Target, the cyanophage Pam3 baseplate plug gp18 domain-containing protein: MSDVIVVASDRAEHTIRKRLDGVPYRVHLQWNTRAEHWTLGLALDDGTVLFDGAALRVGHDMLRQYVGASFPPGAIVAVDTSGRKRDPGRYDLTNGRVQIVYLTAAEVAAAGGD
Binder, the starting nanobody (VHH): QVQLVQSGGGLVQAGGSLRLSCAASVRIDPALLLGWYRQAPGKQRELVADILNDVLINYADSGKGRFTISRDNAKNTVYLQMNRLKPEDTAVYYCHAIHVLRGDIEAWGQGTQVTVSS

Structure prediction before any mutation:
């Protein structure tokens, strides 16, 4: 079942625990003031970092480059609800213009339908 | 190439209801973000509602509690049920689709006039 990774405050850094395809992970979000973008990272529930610092881009599967048993098998995507396909600015995760969604492995398979 | 064909709309008295429909030329899959936008004369196009899969549903404050977005995957159709309509809901309504995994798949419907008389 898809899920929304909810950013509950306007802090510049968040660590959010989420079950992705039934497995618990820690999602790390950080605003990079110099680069003027959010970054996303992922760790196992035990704190083992899988990756961090990846620029959060609308229309981009943040997990596309990662293969292996430790990674969630679905996709993490940023969705621009304004229809303008713009990456999230500093406050766009809390105001809801951009929402971070996990699509399950089954949903990704259905979306890629041959 | 996605094509979106809208139906519904028209003139209705305040307090009435309308259902807008939007049929897609492609199968609605879990990664297809579907939405309704509206544009009143002299104003910018604004989100009314969107839906991704069964769990991501957003409504603009102006229609929250009165409007319901839904989809019928067997008919490749998305709907906007509008209840308790107000004159300020008068606008051209557009459906919109964008694939969140394949960002080159995006389309707008042709627009449907909704006019709410007081």
């Amino acid at each position: 079942m898809s899920d929304v990774i909810v950013v509950a405050s306007d802090r510049a850094e968040h660590t959010i625990r989420k079950r992705l395809d039934g497995v618990p992970y820690r999602v790390h979000l950080q605003w990079n003031t110099r680069a003027e973008h959010w970054t996303l990272g992922l760790a196992l529930d035990d704190g083992t970092v899988l990756f961090d610092g990846a620029a959060l881009r609308v229309g981009h599967d943040m997990l596309r480059q990662y293969v292996g048993a430790s990674f969630p098998p679905g996709a993490i995507v940023a969705v621009d609800t304004s229809g303008r396909k713009r990456d999230p600015g500093r406050y766009d995760l809390t105001n809801g213009r951009v929402q971070i969604v996990y699509l399950t492995a089954a949903e990704v398979a259905a979306a890629g339908g041959d | 190439q996605v094509q979106l064909v809208q139906s519904g709309g028209g003139l209705v008295q305040a307090g009435g209801s309308l259902r807008l429909s939007c049929a897609a030329s492609v199968r609605i899959d879990p990664a297809l973000l579907l939405g309704w936008y509206r544009q009143a004369p002299g104003k910018q196009r604004e989100l009314v509602a969107d839906i991704l899969n069964d769990v991501l549903i957003n409504y603009a404050d102006s229609g929250k509690g009165r409007f319901t977005i839904s989809r019928d995957n067997a008919k490749n159709t998305v709907y906007l049920q509008m209840n308790r309509l107000k004159p300020e809901d008068t606008a051209v309504y557009y459906c919109h689709a964008i694939h969140v995994l394949r960002g080159d798949i995006e389309a707008w419907g042709q627009g449907t006039q909704v006019t709410v008389s007081s």

The target belongs to the baseplate, the assembly at the end of the phage's tail; the chain used here may be one domain of the full protein. Residues are numbered sequentially along each chain shown, not by an antibody scheme.

The site on the target is a mixed surface. Its middle is a strand patch with a greasy character, built from Val77, Val79, Val101 and Leu103, with the polar Gln99 alongside. Around it lie the N-terminal stretch (Ser2, Asp3, Val4), a loop running from Thr81 to Lys85, another loop at Gly59 to Asp61, and a C-terminal helix that offers Glu107, Ala110 and Ala111.

The starting nanobody covers this surface with all three CDRs. In CDR1, Asp29 and Pro30 sit against the C-terminal helix and Leu33 lies on the target's Val79. In CDR2, Leu52 meets Val101, Val55 meets Ser2, Leu56 rests on Gln99, Asn58 hydrogen-bonds to Gln99, and Asn53 hydrogen-bonds to Ser2 and Glu107. In CDR3, Val100 and Leu101 cover the valine patch, while Ile98 and Glu106 both engage Lys85, the latter through a salt bridge. Framework Tyr37 hydrogen-bonds to the backbone of Thr81 and Gly83.

Both the structures and the binding outcomes below are computed, by modelling each interface and scoring the model; nothing here is measured. Each mutant is built on the reference, meaning the best design so far, and is compared with it.

The first mutant carries Asn58 to Gly in CDR2 and Val100 to Phe in CDR3. In the reference, Asn58 hydrogen-bonds to the target's Gln99, and Val100 packs against Val77 and Val79. Model output for the pair: severely impaired binding to the target. The reference stays as it is. The model finds no reliable placement for this mutant, so there are no new contacts to read. Glycine has no side chain to replace the asparagine's hydrogen bond, which may contribute, but the two substitutions are not separated.

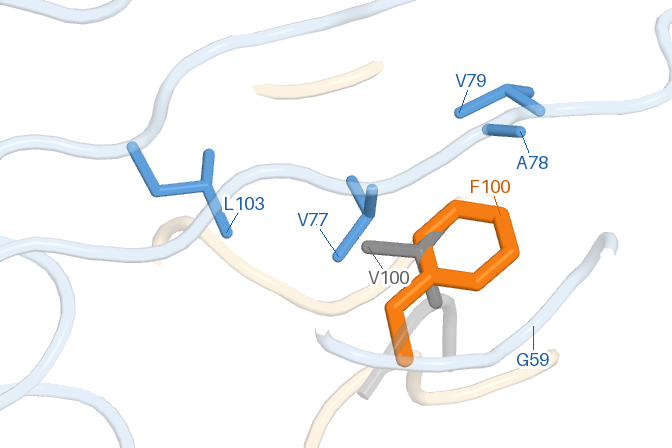
Val100 to Phe, with the old side chain in gray, the new one in orange, and target residues Val77, Val79 and Leu103 among those in blue. The close-ups each come from a single predicted structure, whose polar contacts are dashed; only those that persist from model to model count as bonds in the text.

The next mutant combines Asp29 to Ser in CDR1 with Leu56 to Ile in CDR2. Asp29 packs on the target's Ala111, and Leu56 on Gln99. The double substitution is predicted to enhance affinity for the target, and this mutant becomes the new reference. Ser29 keeps the contact with Ala111. Ile56 now touches Val79 and Thr81 as well as Gln99, and the binder's Leu101 gains a contact with Asp61. The wider apolar contact of Ile56 is a plausible source of the gain, though Ser29 may share in it.

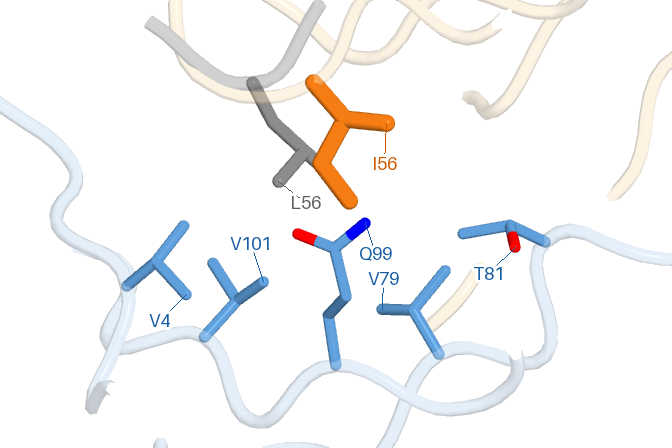
Leu56 to Ile, near target residues Val79, Thr81, Gln99 and Val101.

Here Leu52 in CDR2 becomes Tyr and Ile98 in CDR3 becomes Ala. Leu52 packs on the target's Val101, and Ile98 lies along Lys85. Together, Leu52 to Tyr and Ile98 to Ala leave the binder a much weaker one, by prediction, and the reference is kept. No trustworthy arrangement of the complex emerges. Tyrosine is bulkier and more polar than leucine, and alanine offers less surface than isoleucine, so either change could hurt; the model does not say which one does.

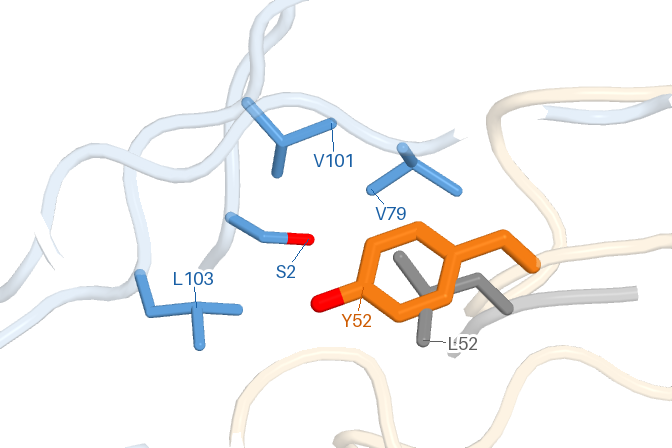
Leu52 to Tyr, near target residues Ser2, Val79, Val101 and Leu103.

This mutant has Pro30 to Trp in CDR1 and Val55 to Tyr in CDR2. Pro30 sits against Glu107 and Ala110 of the target's C-terminal helix, while Val55 packs on Ser2 and Val4 at the other edge of the site. It is predicted binding that is assessed for the double variant, and it binds far less strongly than the running best, which is retained. The modelled complex is too uncertain to give contacts. Both substitutions put a large aromatic ring where a small side chain sits, so crowding is a reasonable suspicion at either position.

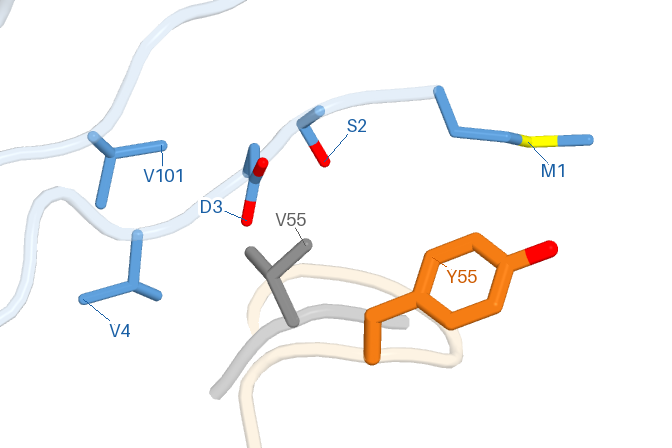
Val55 to Tyr, near target residues Met1, Ser2, Val4 and Val101.

Asn58 is now changed to Tyr, alone. In the current reference Asn58 makes only marginal contact with the target's Thr81. In silico, Asn58 to Tyr should lower affinity for the target by a large margin, and the reference does not change. Tyr58 does pack on Thr81, Leu47 joins it there, and Ser29 gains a hydrogen bond to Asp114. In exchange, Asn53 loses its hydrogen bond to Ser2, and Ile56 loses Val79 and Thr81. The bulk of the tyrosine probably disturbs its CDR2 neighbors, costing more than the new contact returns.

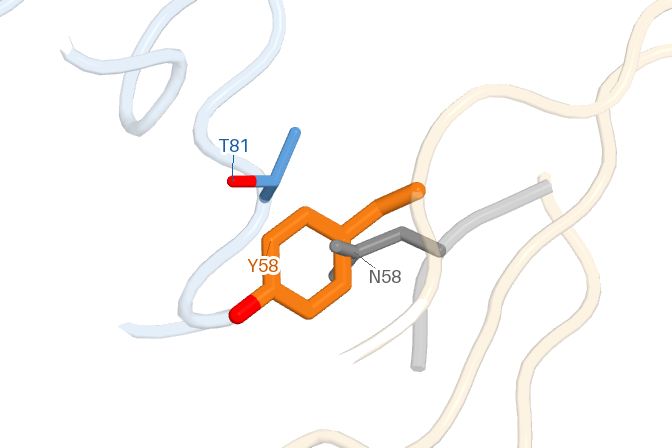
Asn58 to Tyr, beside the target's Thr81.

In the next mutant Val55 becomes Met. Val55 packs on Ser2 and Val4 of the target. Model output for Val55 to Met: essentially unaltered predicted binding to the target, so the reference is carried on. Met55 packs on Met1 instead. Ile56 gives up Val79, Thr81 and Gln99 and picks up Val4, while Tyr37 gains a hydrogen bond to the backbone of Thr81 and packing on Ser82. Methionine is apolar like valine, which may be why this edge of the site accepts it.

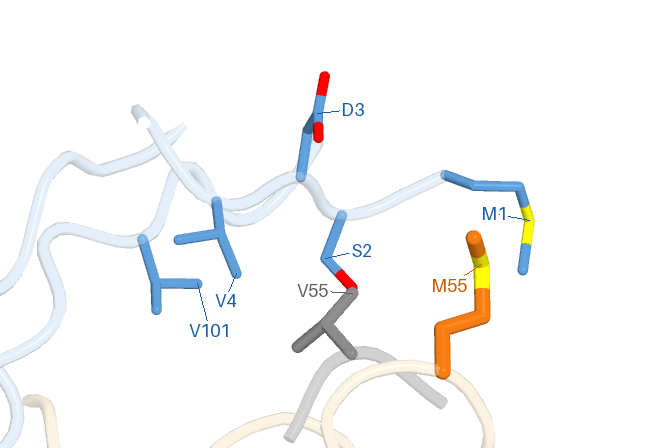
Val55 to Met, near target residues Met1, Ser2, Val4 and Val101.

Two histidines come in together here, Pro30 to His and Val100 to His. Pro30 packs on the target's Glu107 and Ala110, and Val100 on Val77 and Val79. The Pro30 to His and Val100 to His substitutions are predicted to reduce affinity for the target drastically. The reference holds. Once more the model cannot place the binder with confidence. Val100 faces two valines, so a polar imidazole is likely a poor match there, but the change at Pro30 could be responsible too.

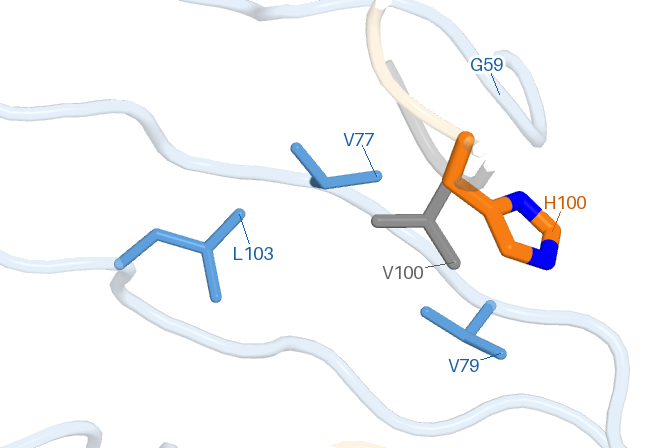
Val100 to His, near target residues Gly59, Val77, Val79 and Leu103.

Ile56 is next changed to Tyr, alone. Ile56 packs on the target's Val79, Thr81 and Gln99. Ile56 to Tyr leaves the binder, as modelled, a far weaker binder, and the reference remains. Tyr56 touches Gln99 and Val101 but no longer Val79 or Thr81, and Val100 also loses Val79. Ser29 and His99 each gain a hydrogen bond to Asp114, and Tyr37 packs on Ser82. The larger, more polar side chain seems to fit this apolar spot badly, and the new polar contacts do not make up for it.

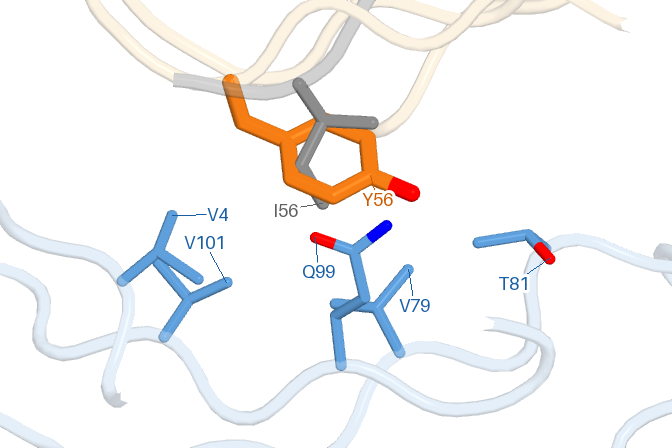
Ile56 to Tyr, near target residues Val79, Thr81, Gln99 and Val101.

The following mutant pairs Ser29 to Thr with Ile56 to Leu. Ser29 packs on the target's Ala111, and Ile56 on Val79, Thr81 and Gln99. It is again predicted binding that is compared, and this variant binds less strongly than the running best, which therefore stands. Thr29 still packs on Ala111. Leu56 keeps only Gln99, while Val55 gains Asp3. The narrower reach of Leu56 is the likelier cause, since contact at position 29 looks unchanged, but the two substitutions are not tested apart.

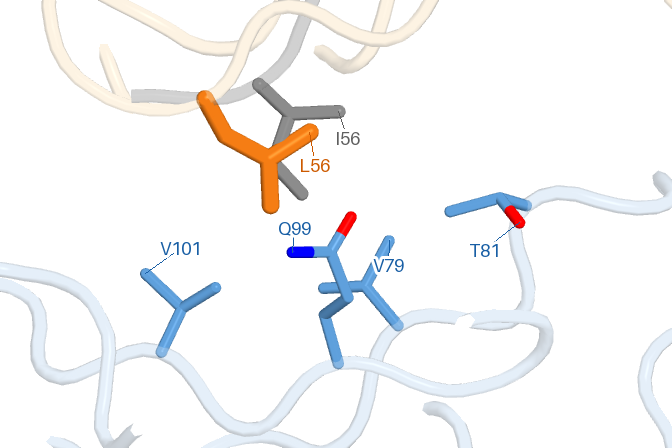
Ile56 to Leu, near target residues Val79, Thr81, Gln99 and Val101.

Asn58 to His now comes with Ile98 to Glu. Asn58 barely reaches the target's Thr81, and Ile98 packs on Lys85. In silico, the pair should not alter affinity for the target appreciably, and the reference is not replaced. His58 packs on Thr81, and Glu98 still packs on Lys85. A negative charge beside a lysine is at least electrostatically reasonable, which may help the loss of an apolar side chain go unpunished, although no salt bridge appears at this position.

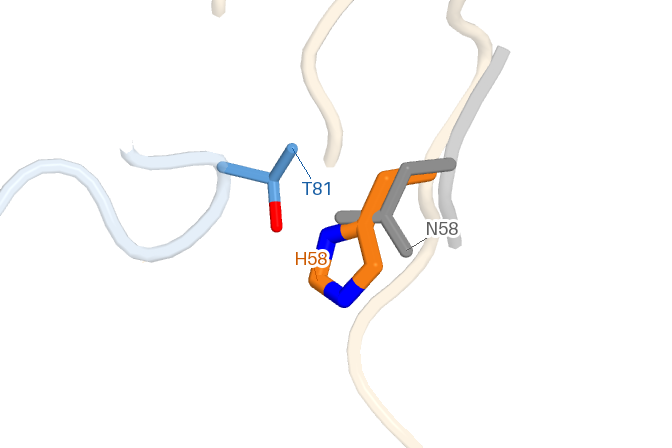
Asn58 to His, beside the target's Thr81.

Both substitutions in this mutant are in CDR3: His99 to Asn and Asp104 to Glu. His99 only grazes the target's Ala111, and Asp104 has no steady contact with the target. Model output for His99 to Asn with Asp104 to Glu: improved predicted binding to the target. This mutant is the new reference. Neither Asn99 nor Glu104 makes a steady contact of its own. Nearby, though, Gly103 forms a backbone-to-backbone hydrogen bond with the target's Gly59, and Glu106 now packs on Lys85. The substitutions may act indirectly through the loop, but the contacts do not show how.

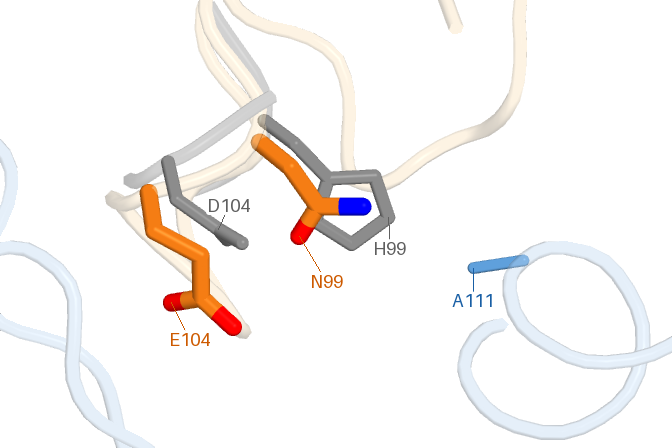
His99 to Asn and Asp104 to Glu, with the target's Ala111.

Ala31 to Gly in CDR1 is joined by Leu101 to Arg in CDR3. Ala31 lies at the margin of the target's Leu103 and Ala111, while the binder's Leu101 packs on Asp61, Val77 and Leu103. The Ala31 to Gly and Leu101 to Arg substitutions are predicted to reduce affinity for the target very strongly, so the reference is unchanged. The complex has no dependable modelled geometry. Placing a charged arginine against Val77 and Leu103 is probably unfavorable, though the glycine's share is unknown.

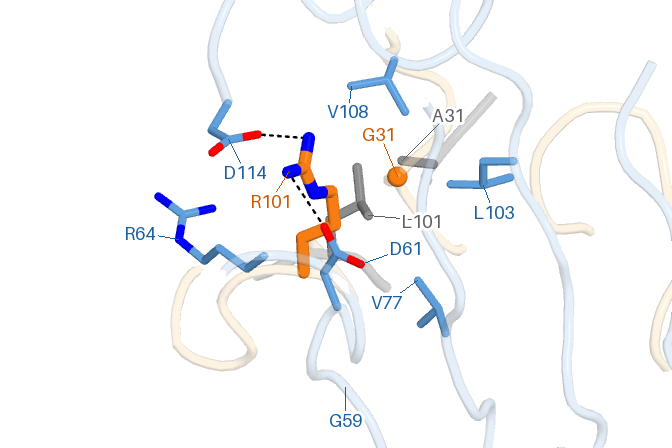
Leu101 to Arg and Ala31 to Gly, near target residues Asp61, Val77, Leu103 and Asp114.

Arg27 to Tyr in CDR1 is combined with Val100 to Phe in CDR3. Arg27 is only peripherally near the target's Ala110; Val100 packs on Val77 and Val79. The two substitutions leave the binder, by prediction, a much weaker one, and the reference is retained. The model again fails to commit to a placement. Phenylalanine is apolar, so if position 100 is at fault, size is a more likely problem than polarity; the change at Arg27 cannot be excluded.

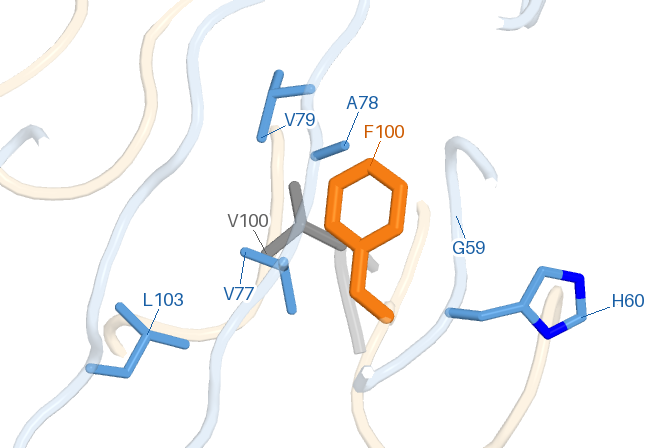
Val100 to Phe on the current reference, near target residues Gly59, Val77, Val79 and Leu103.

This mutant makes two CDR3 substitutions, Ile98 to Leu and Leu101 to His. Ile98 packs on the target's Lys85, and the binder's Leu101 on Asp61, Val77 and Leu103. Predicted binding is what is assessed, and the variant binds less strongly than the running best, which stays in place. Leu98 keeps Lys85, but His101 retains only Asp61. Val100 loses Val77, Gly103 loses its hydrogen bond with Gly59, and Glu106 no longer packs on Lys85. Arg102 gains a salt bridge with Asp114, and Val55 gains Val4. A polar histidine seems less suited to the apolar patch, with some doubt because Ile98 changes too.

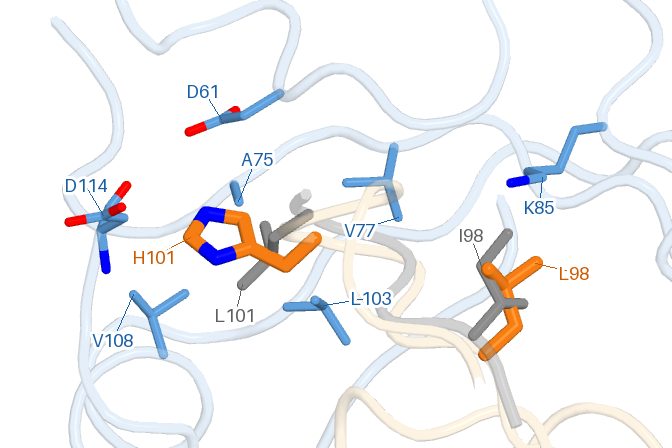
Leu101 to His and Ile98 to Leu, near target residues Asp61, Val77, Lys85 and Leu103.

Asp50 to Leu in CDR2 is paired with Arg102 to Lys in CDR3. Asp50 packs on the target's Thr81, and Arg102 just brushes Gly59. In silico, the pair should leave affinity for the target about where it is, and the reference is kept. Leu50 still packs on Thr81, and Lys102 stays in marginal contact with Gly59. Ile56 loses Thr81, Asn58 loses a hydrogen bond to the Thr81 backbone, and Val55 gains Asp3. Contact with Thr81 evidently does not require the negative charge of Asp50.

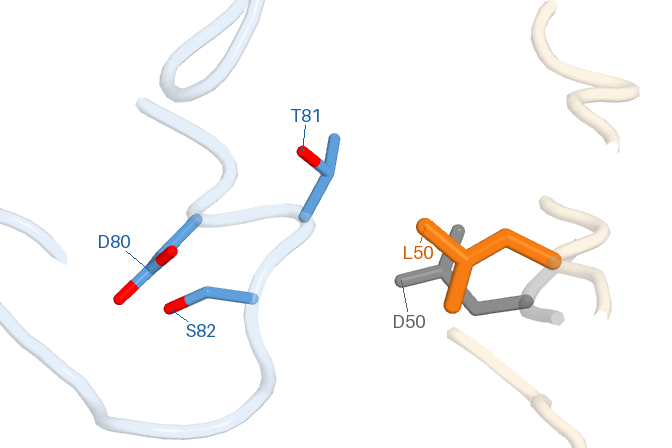
Asp50 to Leu, near target residues Asp80, Thr81 and Ser82.

Asp50 is then changed to Gly, alone. As before, Asp50 packs on the target's Thr81. Model output for Asp50 to Gly: impaired predicted binding to the target, and the reference does not move. Gly50 has no steady contact. Asn53 loses its hydrogen bond to Ser2, and Ile56 loses Val79 and Thr81. Pro30 gains Ala111, Tyr37 a hydrogen bond to the Thr81 backbone, and Ile57 a backbone hydrogen bond to Gln99. The simplest reading is that position 50 needs a side chain to fill the space by Thr81.

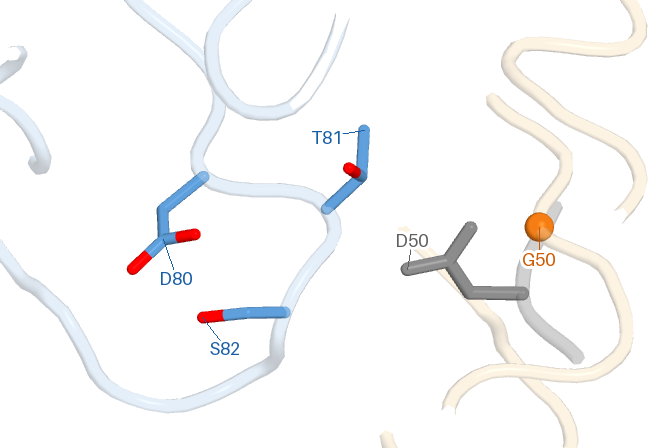
Asp50 to Gly, near target residues Asp80, Thr81 and Ser82.

In CDR1, Leu33 becomes Phe, alone. Leu33 packs on the target's Val79. The Leu33 to Phe substitution is predicted to enhance affinity for the target, and the mutant becomes the reference. Phe33 packs on both Val79 and Thr81. Tyr37 gains a hydrogen bond to the Thr81 backbone, Val55 gains Asp3, and Asn58 exchanges its hydrogen bond to the Thr81 backbone for one to Gln99. Asn53 loses Ser2, and Ile56 loses Thr81. The larger apolar ring likely covers more of the strand surface, outweighing those losses.

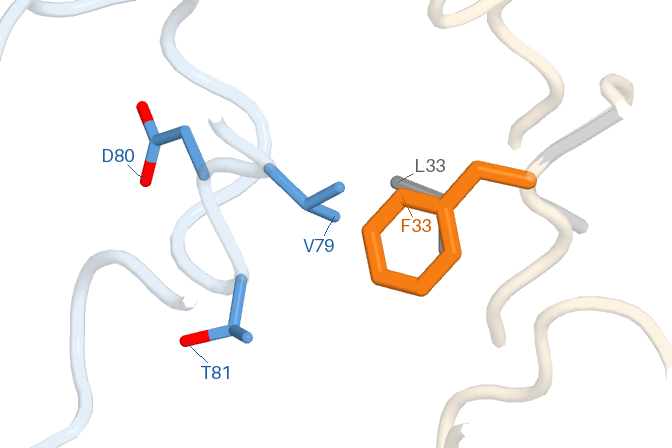
Leu33 to Phe, near target residues Val79, Asp80 and Thr81.

With Phe33 in place, Ile56 is changed to Val. Ile56 now packs on the target's Val79, Gln99 and Val101. Ile56 to Val leaves the binder about as good a binder, by prediction, so the reference stands. Val56 packs only on Val101. Valine is also apolar and branched close to the backbone, which may explain why the shorter side chain is tolerated.

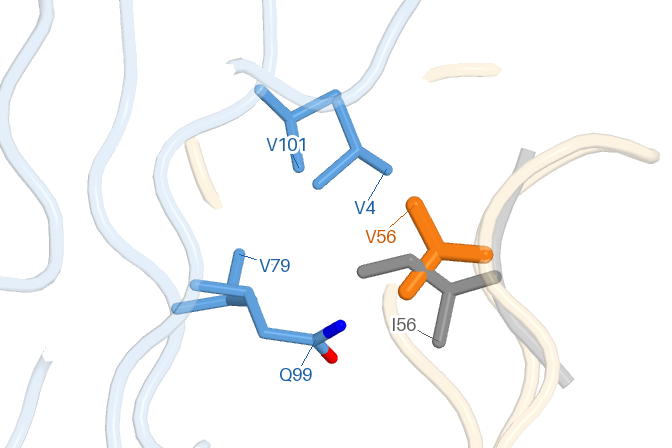
Ile56 to Val, near target residues Val4, Val79, Gln99 and Val101.

The best design overall is therefore the Leu33 to Phe mutant, which differs from the starting nanobody by Asp29 to Ser, Leu33 to Phe, Leu56 to Ile, His99 to Asn and Asp104 to Glu. It is predicted to bind far more strongly than the start, and its modelled interface is a confident one.

Final design: QVQLVQSGGGLVQAGGSLRLSCAASVRISPALFLGWYRQAPGKQRELVADILNDVIINYADSGKGRFTISRDNAKNTVYLQMNRLKPEDTAVYYCHAINVLRGEIEAWGQGTQVTVSS

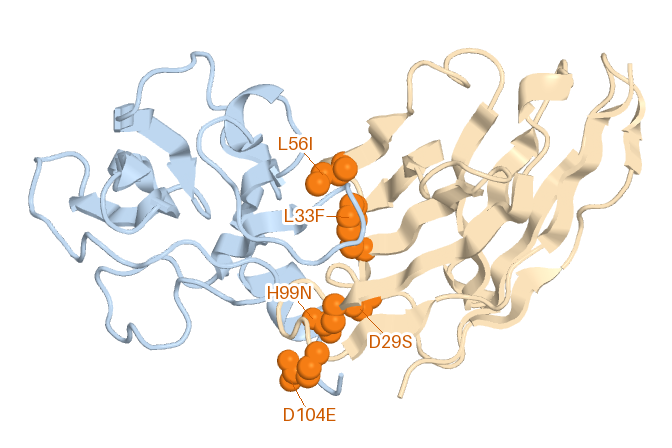
The whole final complex, with the target in pale blue, the binder in pale orange, and the side chains that differ from the start as orange spheres.

What the predictions favor on this target is an apolar core matched to its valine-rich strands, with polar contacts at the rim. Position 33 gives the clearest gain: an aromatic, apolar Phe over Val79 and Thr81 is preferred to Leu. Position 56 wants a compact apolar side chain. Ile and Val score alike, Tyr alone is very costly, and Leu looks poorer, though it is only compared alongside changes at position 29.

In CDR3, Val100 and Leu101 face the same patch. Phe and His at 100, and Arg and His at 101, all accompany predicted losses, so the safest course is to keep the original residues. Each was changed together with another position, however, so the blame is not settled. The same caution applies to Pro30 and Leu52, where every substitution tried comes in a losing pair.

Near the rim, position 50 needs a side chain beside Thr81 but not necessarily a charged one: Leu is tolerated in a pair, while Gly alone is worse. Position 58 does not tolerate Tyr, whereas His is accepted alongside Glu98. Position 55 takes Met as readily as Val, and the bulkier Tyr is suspect. At Lys85, the salt bridge from Glu106 is worth preserving, and position 98 appears able to hold either Ile or Glu.

The things to avoid are large rings forced into CDR2 and polar or charged groups set against Val77, Val79 and Leu103. New contacts also deserve skepticism: several mutants gain hydrogen bonds or a salt bridge to Asp114 and are still predicted to bind less well, because contacts elsewhere are lost.